Scientist: What surface does this nanobody cover on the site-specific recombinase XerD from Thermaerobacter subterraneus?

The target sequence is MEAAILRFLKSLEAQGRSASTLKAYRWWLGRYARWCEEAGVDFRKASYQDMERFRDWLVAQGIQPQSRRQTITAVRSFYDFLAREGEVPANPVPRGLR

The starting binder is QVQLVESGGGLAKPGGSLRLSCVATGTISTEYVSGWYRQAPGKDRELVAEIFFGGIRIYADSVKGRFTISRDDAKNAVYLQMSDLKSEDTAVYYCNIAELDDGSPVPDFDTYWGQGTRVTVSS

Co-folded model of the target and the binder:
């Protein structure tokens, strides 16, 4: 998972994203990586239900709505990249997930 | 208040190894980014390695393959294993911890620094 995240962040850097934005994305994707490990989720096979479980886990951790939204946005952008690269068949993050 | 205690610096010969340690105390969760920076005399402080919670690691090109960063969340500790040391690795090494200011419209980090530990690589 780390290698895939680093490739994604490299693509964002090439698009001109700032160093501070990239650091924040590493932080938010760190939440997702930790959750995947703890939940036994293979990120390449994650389902819509897995994304809903991740959102519920963020709520259970006491993470505020703004921070949950930023985290989910980072995960959605990550899966958009993986889908474009052919590493997953489609983005598993529901469009309205909050 | 977050406090950082660095250790493990010292004198090494070229090709040698050192292990730096940084232990954090205070009211922090395990949701932090920690890293090692270094500053040689007359130069700017530069990133050596960073480790995010969740295990994402970043290395400066000059240390890839020689240095390994790791963390032990049970001890709130971050380690830098330095191998194949070179004279250009001579510097004061600083540990830091950064926490994201969560909920801000613009991502921002609260950063805390240690006092530094000196590493000298000399034949």
């Amino acid at each position: 998972m780390e290698a895939a995240i680093l490739r994604f962040l490299k693509s964002l850097e090439a698009q001109g994203r700032s160093a501070s934005t990239l650091k924040a994305y590493r932080w938010w994707l760190g939440r997702y990586a930790r959750w995947c490990e703890e939940a036994g989720v293979d990120f390449r096979k994650a389902s819509y239900q897995d994304m809903e479980r991740f959102r519920d886990w963020l709520v259970a951790q006491g993470i505020q709505p703004q921070s949950r939204r930023q985290t989910i946005t980072a995960v959605r952008s990550f899966y958009d990249f993986l889908a474009r690269e052919g590493e997953v068949p489609a983005n598993p993050v529901p469009r309205g997930l909050r | 208040q977050v406090q950082l205690v660095e250790s493990g610096g010292g004198l090494a010969k070229p090709g040698g190894s050192l292990r730096l340690s940084c232990v954090a105390t205070g009211t922090i969760s395990t949701e932090y980014v920690s890293g090692w920076y270094r500053q040689a005399p007359g130069k700017d402080r530069e990133l050596v390695a960073e480790i995010f919670f969740g295990g994402i690691r970043i290395y400066a090109d000059s240390v890839k393959g020689r240095f390994t960063i790791s963390r032990d969340d049970a001890k709130n500790a971050v380690y830098l294993q330095m191998s194949d040391l070179k004279s250009e690795d001579t510097a004061v090494y600083y540990c830091n911890i950064a926490e994201l200011d969560d909920g801000s419209p613009v991502p921002d980090f609260d950063t805390y620094w240690g006092q530094g530990t000196r590493v000298t690589v000399s034949s």

Colleague: A mostly helical face, where the target's W27 and W28 lie among positively charged K23, R26, R31 and R34. Numbering is sequential along each chain, with no antibody scheme. All structures and binding changes here are computed, and none is confirmed by measurement.

Scientist: Does the binder mutation F53L, in CDR2, damage binding?

Colleague: No, predicted binding improves, making this the current lead. Leucine keeps phenylalanine's contacts with target W27, G30 and R31 but drops R34, which now forms a salt bridge with binder E31. A smaller side chain may fit more easily against the helix.

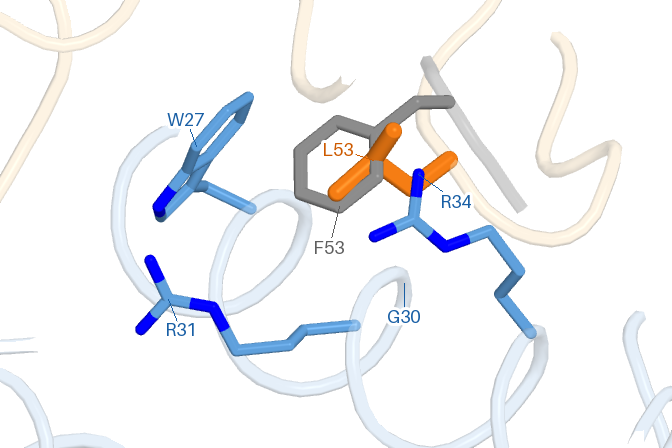
F53L beside target W27, G30, R31 and R34, with the old side chain gray, the new one orange and target residues blue. Here and below, any dashes link polar atoms that lie close in one sampled model; the text goes by what most predictions agree on, which may be fewer bonds.

Scientist: Is I56L, also in CDR2, predicted to be the better binder?

Colleague: No, it is predicted to be far worse. Isoleucine rests against target I5, while leucine also reaches E2, L6 and R26. The added contacts don't explain the loss, though isoleucine's branching near the backbone may matter.

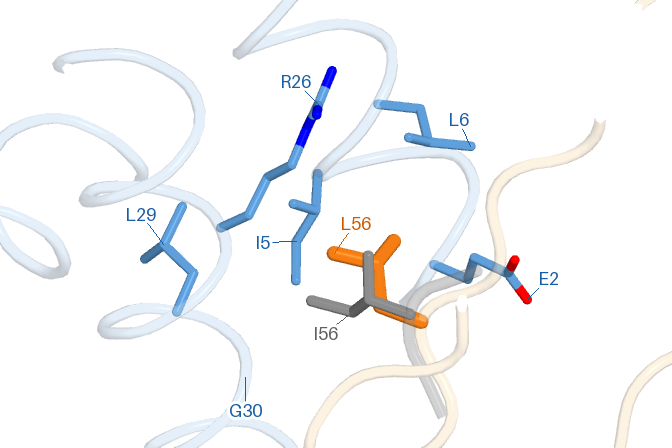
I56L among target E2, I5, L6 and R26.

Scientist: Is L53W/R57N likely to gain or lose affinity?

Colleague: Likely to lose a great deal. Tryptophan trades target W27 for R34, and binder E31 loses its salt bridge to R34. In the same loop, asparagine keeps arginine's backbone hydrogen bond to target E2 but not its salt bridge. Either mutation could be responsible.

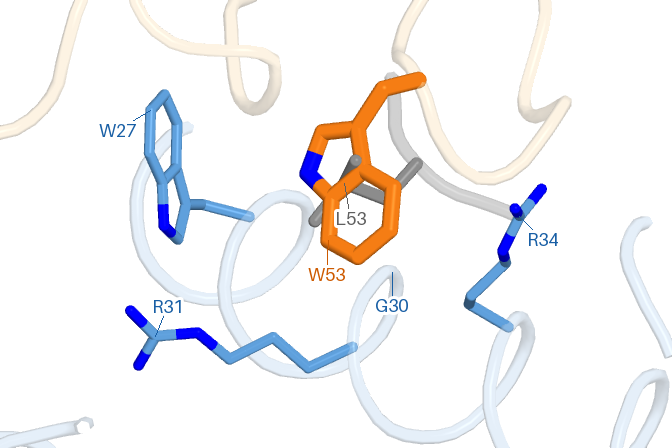
L53W near target W27, G30, R31 and R34.

Scientist: Tighter or looser binding after F52E/I58L in CDR2?

Colleague: Much looser, by prediction. In the current lead, F52 lies against target K23, R26 and W27, and I58 against R26. The variant cannot be placed reliably, so its contacts are unknown. Losing the aromatic ring is a plausible cause, but the two mutations aren't separated.

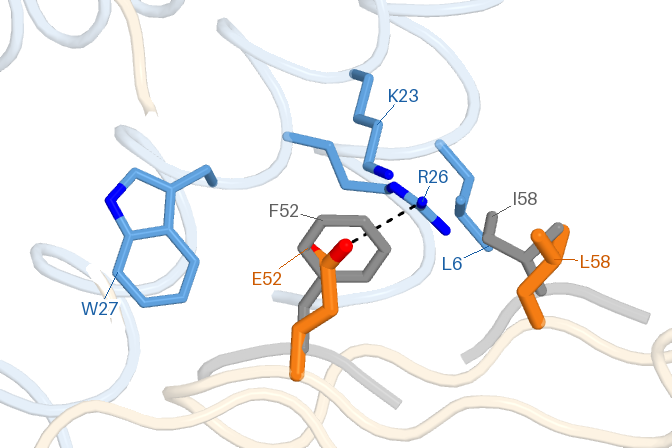
F52E/I58L with target L6, K23, R26 and W27.

Scientist: Should R57A bind worse than the current lead?

Colleague: Yes, it is expected to be far worse. The backbone hydrogen bond to target E2 survives, but the salt bridge goes, as with asparagine. This single mutation suggests that the positive charge matters.

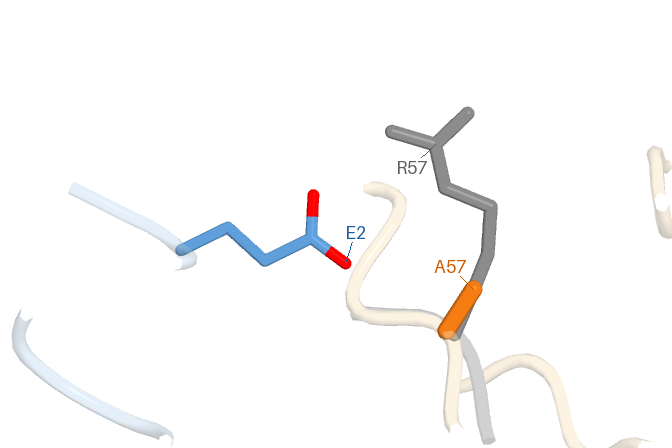
R57A opposite target E2.

Scientist: Does V33L/F109N harm binding?

Colleague: It does, and the predicted loss is large. In the current lead, V33 of CDR1 contacts target W27, and F109 of CDR3 contacts K23. No dependable pose emerges for the variant. Crowding by leucine or loss of the nonpolar ring could each contribute.

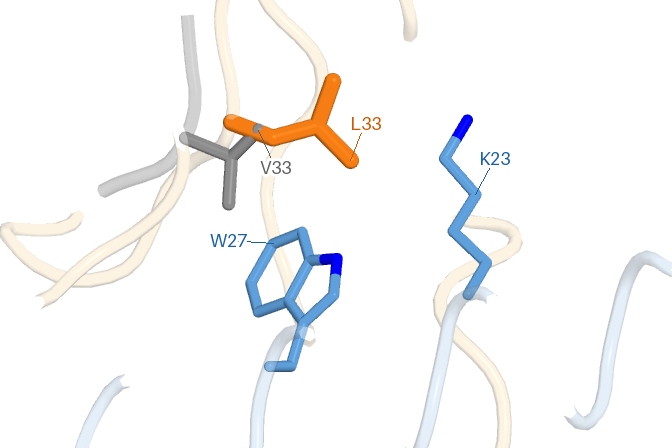
V33L near target K23 and W27.

Scientist: Does Y32Q, in CDR1, come out as the better binder?

Colleague: No, it is modelled as far worse. Tyrosine only grazes target W27, and glutamine makes no consistent contact. Meanwhile, binder E50 switches its salt bridge from target K23 to R26, and binder F52 loses K23. The tyrosine may support the surrounding loops.

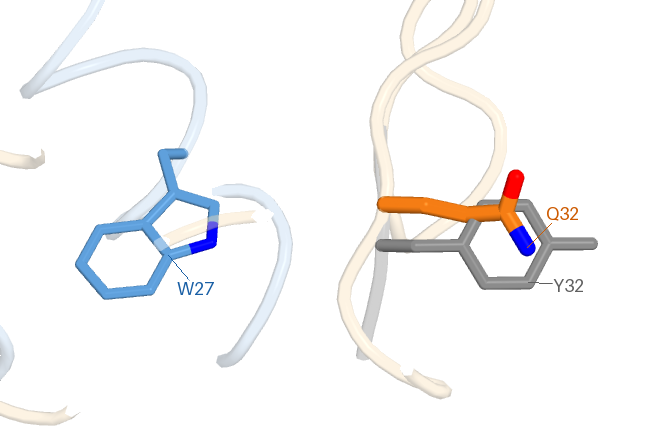
Y32Q beside target W27.

Scientist: Would P105Q/V106M, in CDR3, gain or lose affinity?

Colleague: It is likely to lose affinity. Proline contacts target Q70 and makes a backbone hydrogen bond to W28, whereas glutamine has only a backbone bond to Q70. Valine sits against target A24 and W28, which methionine merely brushes. The original pair may seat the loop more snugly.

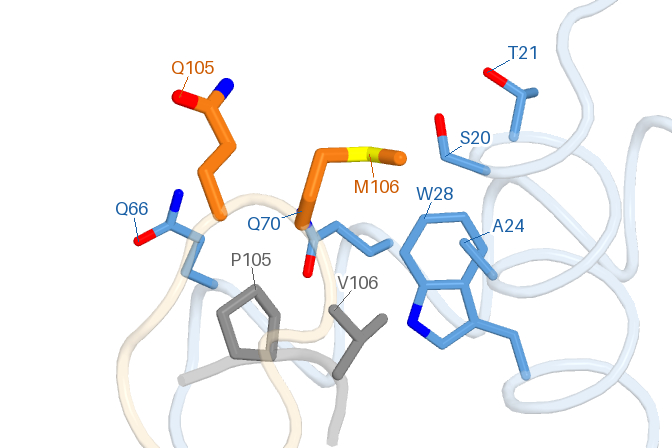
P105Q/V106M near target A24, W28 and Q70, with the old binder laid onto the new pose.

Scientist: Tighter or looser with D102E, in the same loop?

Colleague: Tighter, as computed, so it joins F53L in the current lead. Aspartate only skims target Q64 in the preceding lead, while glutamate forms a salt bridge with R31 and both touches and hydrogen-bonds to S67. Aspartate makes those contacts in the starting design, so the extra carbon may simply make them easier to maintain.

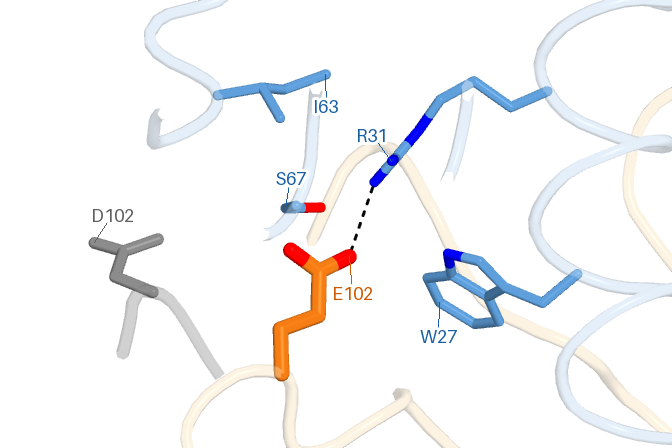
D102E near target R31 and S67, with the old binder laid onto the new pose.

Scientist: Should F52Y bind worse than the current lead?

Colleague: No, predicted binding is about the same, and the lead keeps phenylalanine. Tyrosine still lies against target K23 and R26, although it loses W27. Either ring seems able to cover the nonpolar stems of those charged side chains.

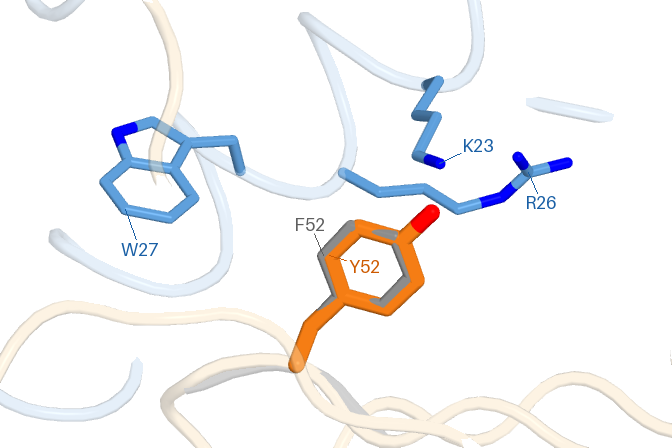
F52Y against target K23, R26 and W27.

Scientist: Does E102Q damage binding?

Colleague: Yes, predicted binding suffers badly. Glutamine loses the salt bridge to target R31 and the contacts with S67, only brushing R31 and Q64. Its length matches glutamate's, so the negative charge appears to matter as well as reach.

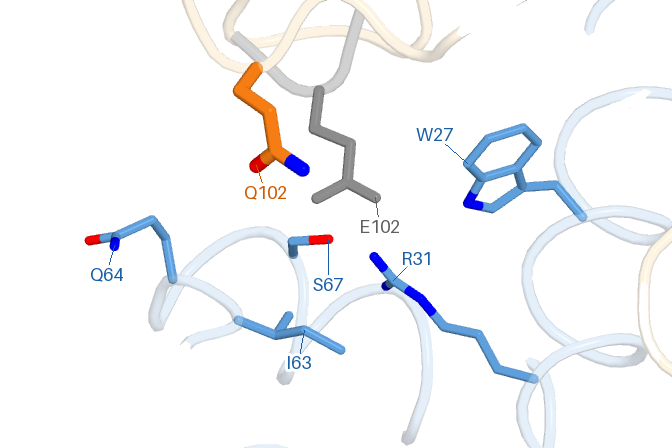
E102Q near target R31, Q64 and S67.

Scientist: Is G55L, in CDR2, predicted to bind better?

Colleague: No, it is predicted to be worse. Glycine hardly touches target E2, while leucine meets A33 and R34, and binder L53 shifts from R34 to W27. The contacts give no clear cause, but glycine may allow a turn that leucine strains.

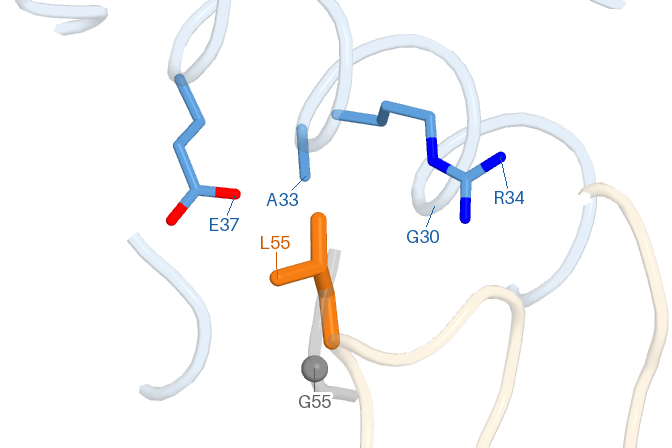
G55L beside target G30, A33 and R34.

Scientist: Is L53Y likely to gain or lose affinity?

Colleague: Likely to lose a lot. In the current lead, leucine touches target G30, R31 and R34. Tyrosine gives up G30, and binder T30 loses a backbone hydrogen bond to R34. Together with phenylalanine and, less cleanly, tryptophan, this suggests that rings suit the spot poorly.

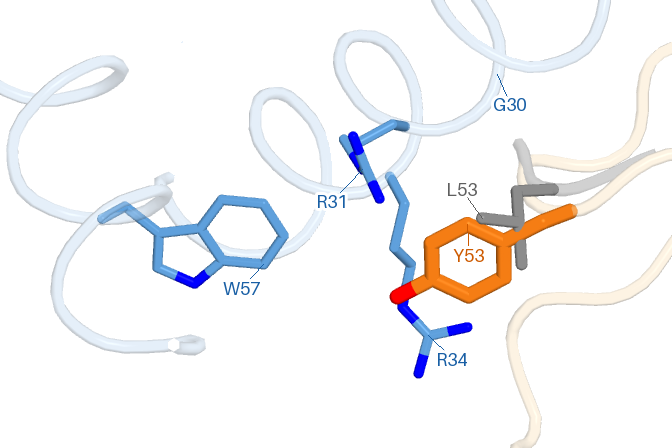
L53Y near target G30, R31 and R34.

Scientist: Tighter or looser after E50H, in CDR2?

Colleague: Far looser, the prediction says. Glutamate forms a salt bridge with target K23, while histidine finds no lasting contact. A mostly neutral ring probably cannot replace that charge pairing.

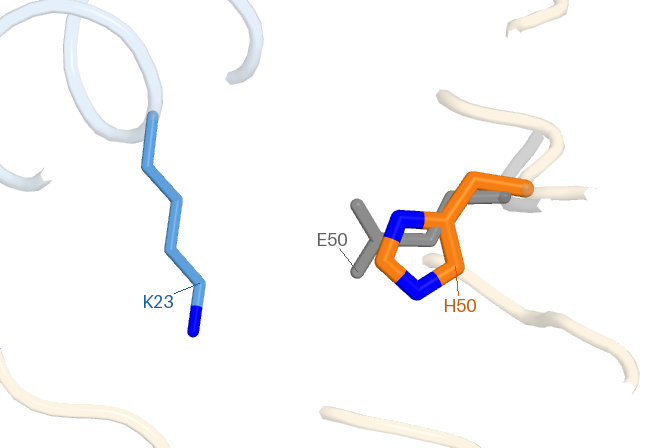
E50H opposite target K23.

Scientist: Should E31I, in CDR1, bind worse than the current lead?

Colleague: Yes, far worse is the expectation. Glutamate lies against target W27 and pairs with R31, while the variant yields no trustworthy pose. Isoleucine could offer a nonpolar surface to the tryptophan, but has no charge for the arginine, which may explain the loss.

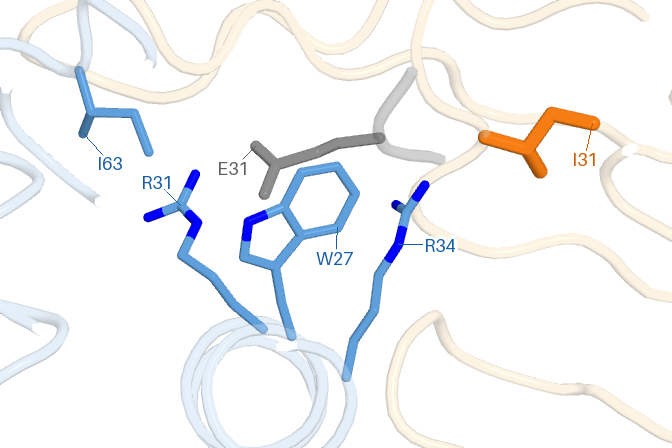
E31I near target W27, R31 and R34, with the variant laid onto the earlier design's pose.

Scientist: Does T30R/E99I, in CDR1 and CDR3, hurt binding?

Colleague: No, predicted binding improves, and both mutations enter the current lead. Threonine's backbone hydrogen bond to target R34 gives way to a glancing contact, and position 99 only grazes target W27 before and after. Elsewhere, binder V33 gains contact with W27 and F109 with target A24. The benefit may be indirect, and neither mutation can be credited alone.

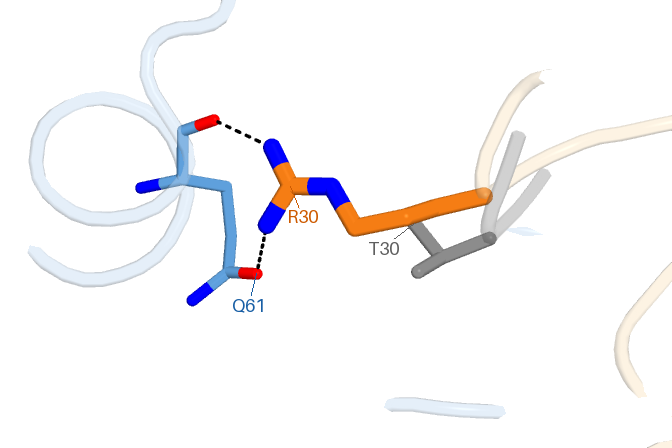
T30R with target Q61.

Scientist: Which design is best overall?

Colleague: The one carrying T30R/F53L/E99I/D102E, which is predicted to bind far better than the start, with a confidently modelled interface.

Its sequence is QVQLVESGGGLAKPGGSLRLSCVATGTISREYVSGWYRQAPGKDRELVAEIFLGGIRIYADSVKGRFTISRDDAKNAVYLQMSDLKSEDTAVYYCNIAILDEGSPVPDFDTYWGQGTRVTVSS

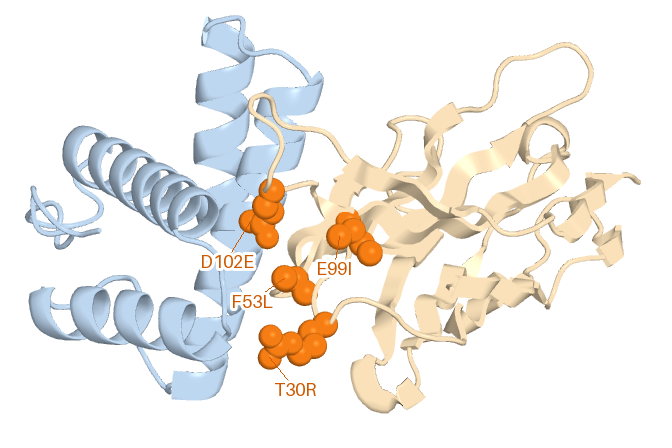
The final complex, with the target pale blue, the binder pale orange and side chains that differ from the start as orange spheres.

Scientist: So what does this target want from a binder?

Colleague: The predictions favor matched charges around a nonpolar center. Binder E31 and E102 pair with target R31, E50 with target K23, and R57 with target E2. Between them, the predictions favor an aromatic ring at binder position 52, leucine at 53 and isoleucine at 56. Binder V33, I58, L100, P107 and F109 complete the cover over target K23, A24, R26, W27 and W28, though their individual importance is untested. The predictions argue against removing those paired charges, putting a ring at 53, or replacing binder Y32 with glutamine or G55 with leucine, even though both original residues hardly touch the target.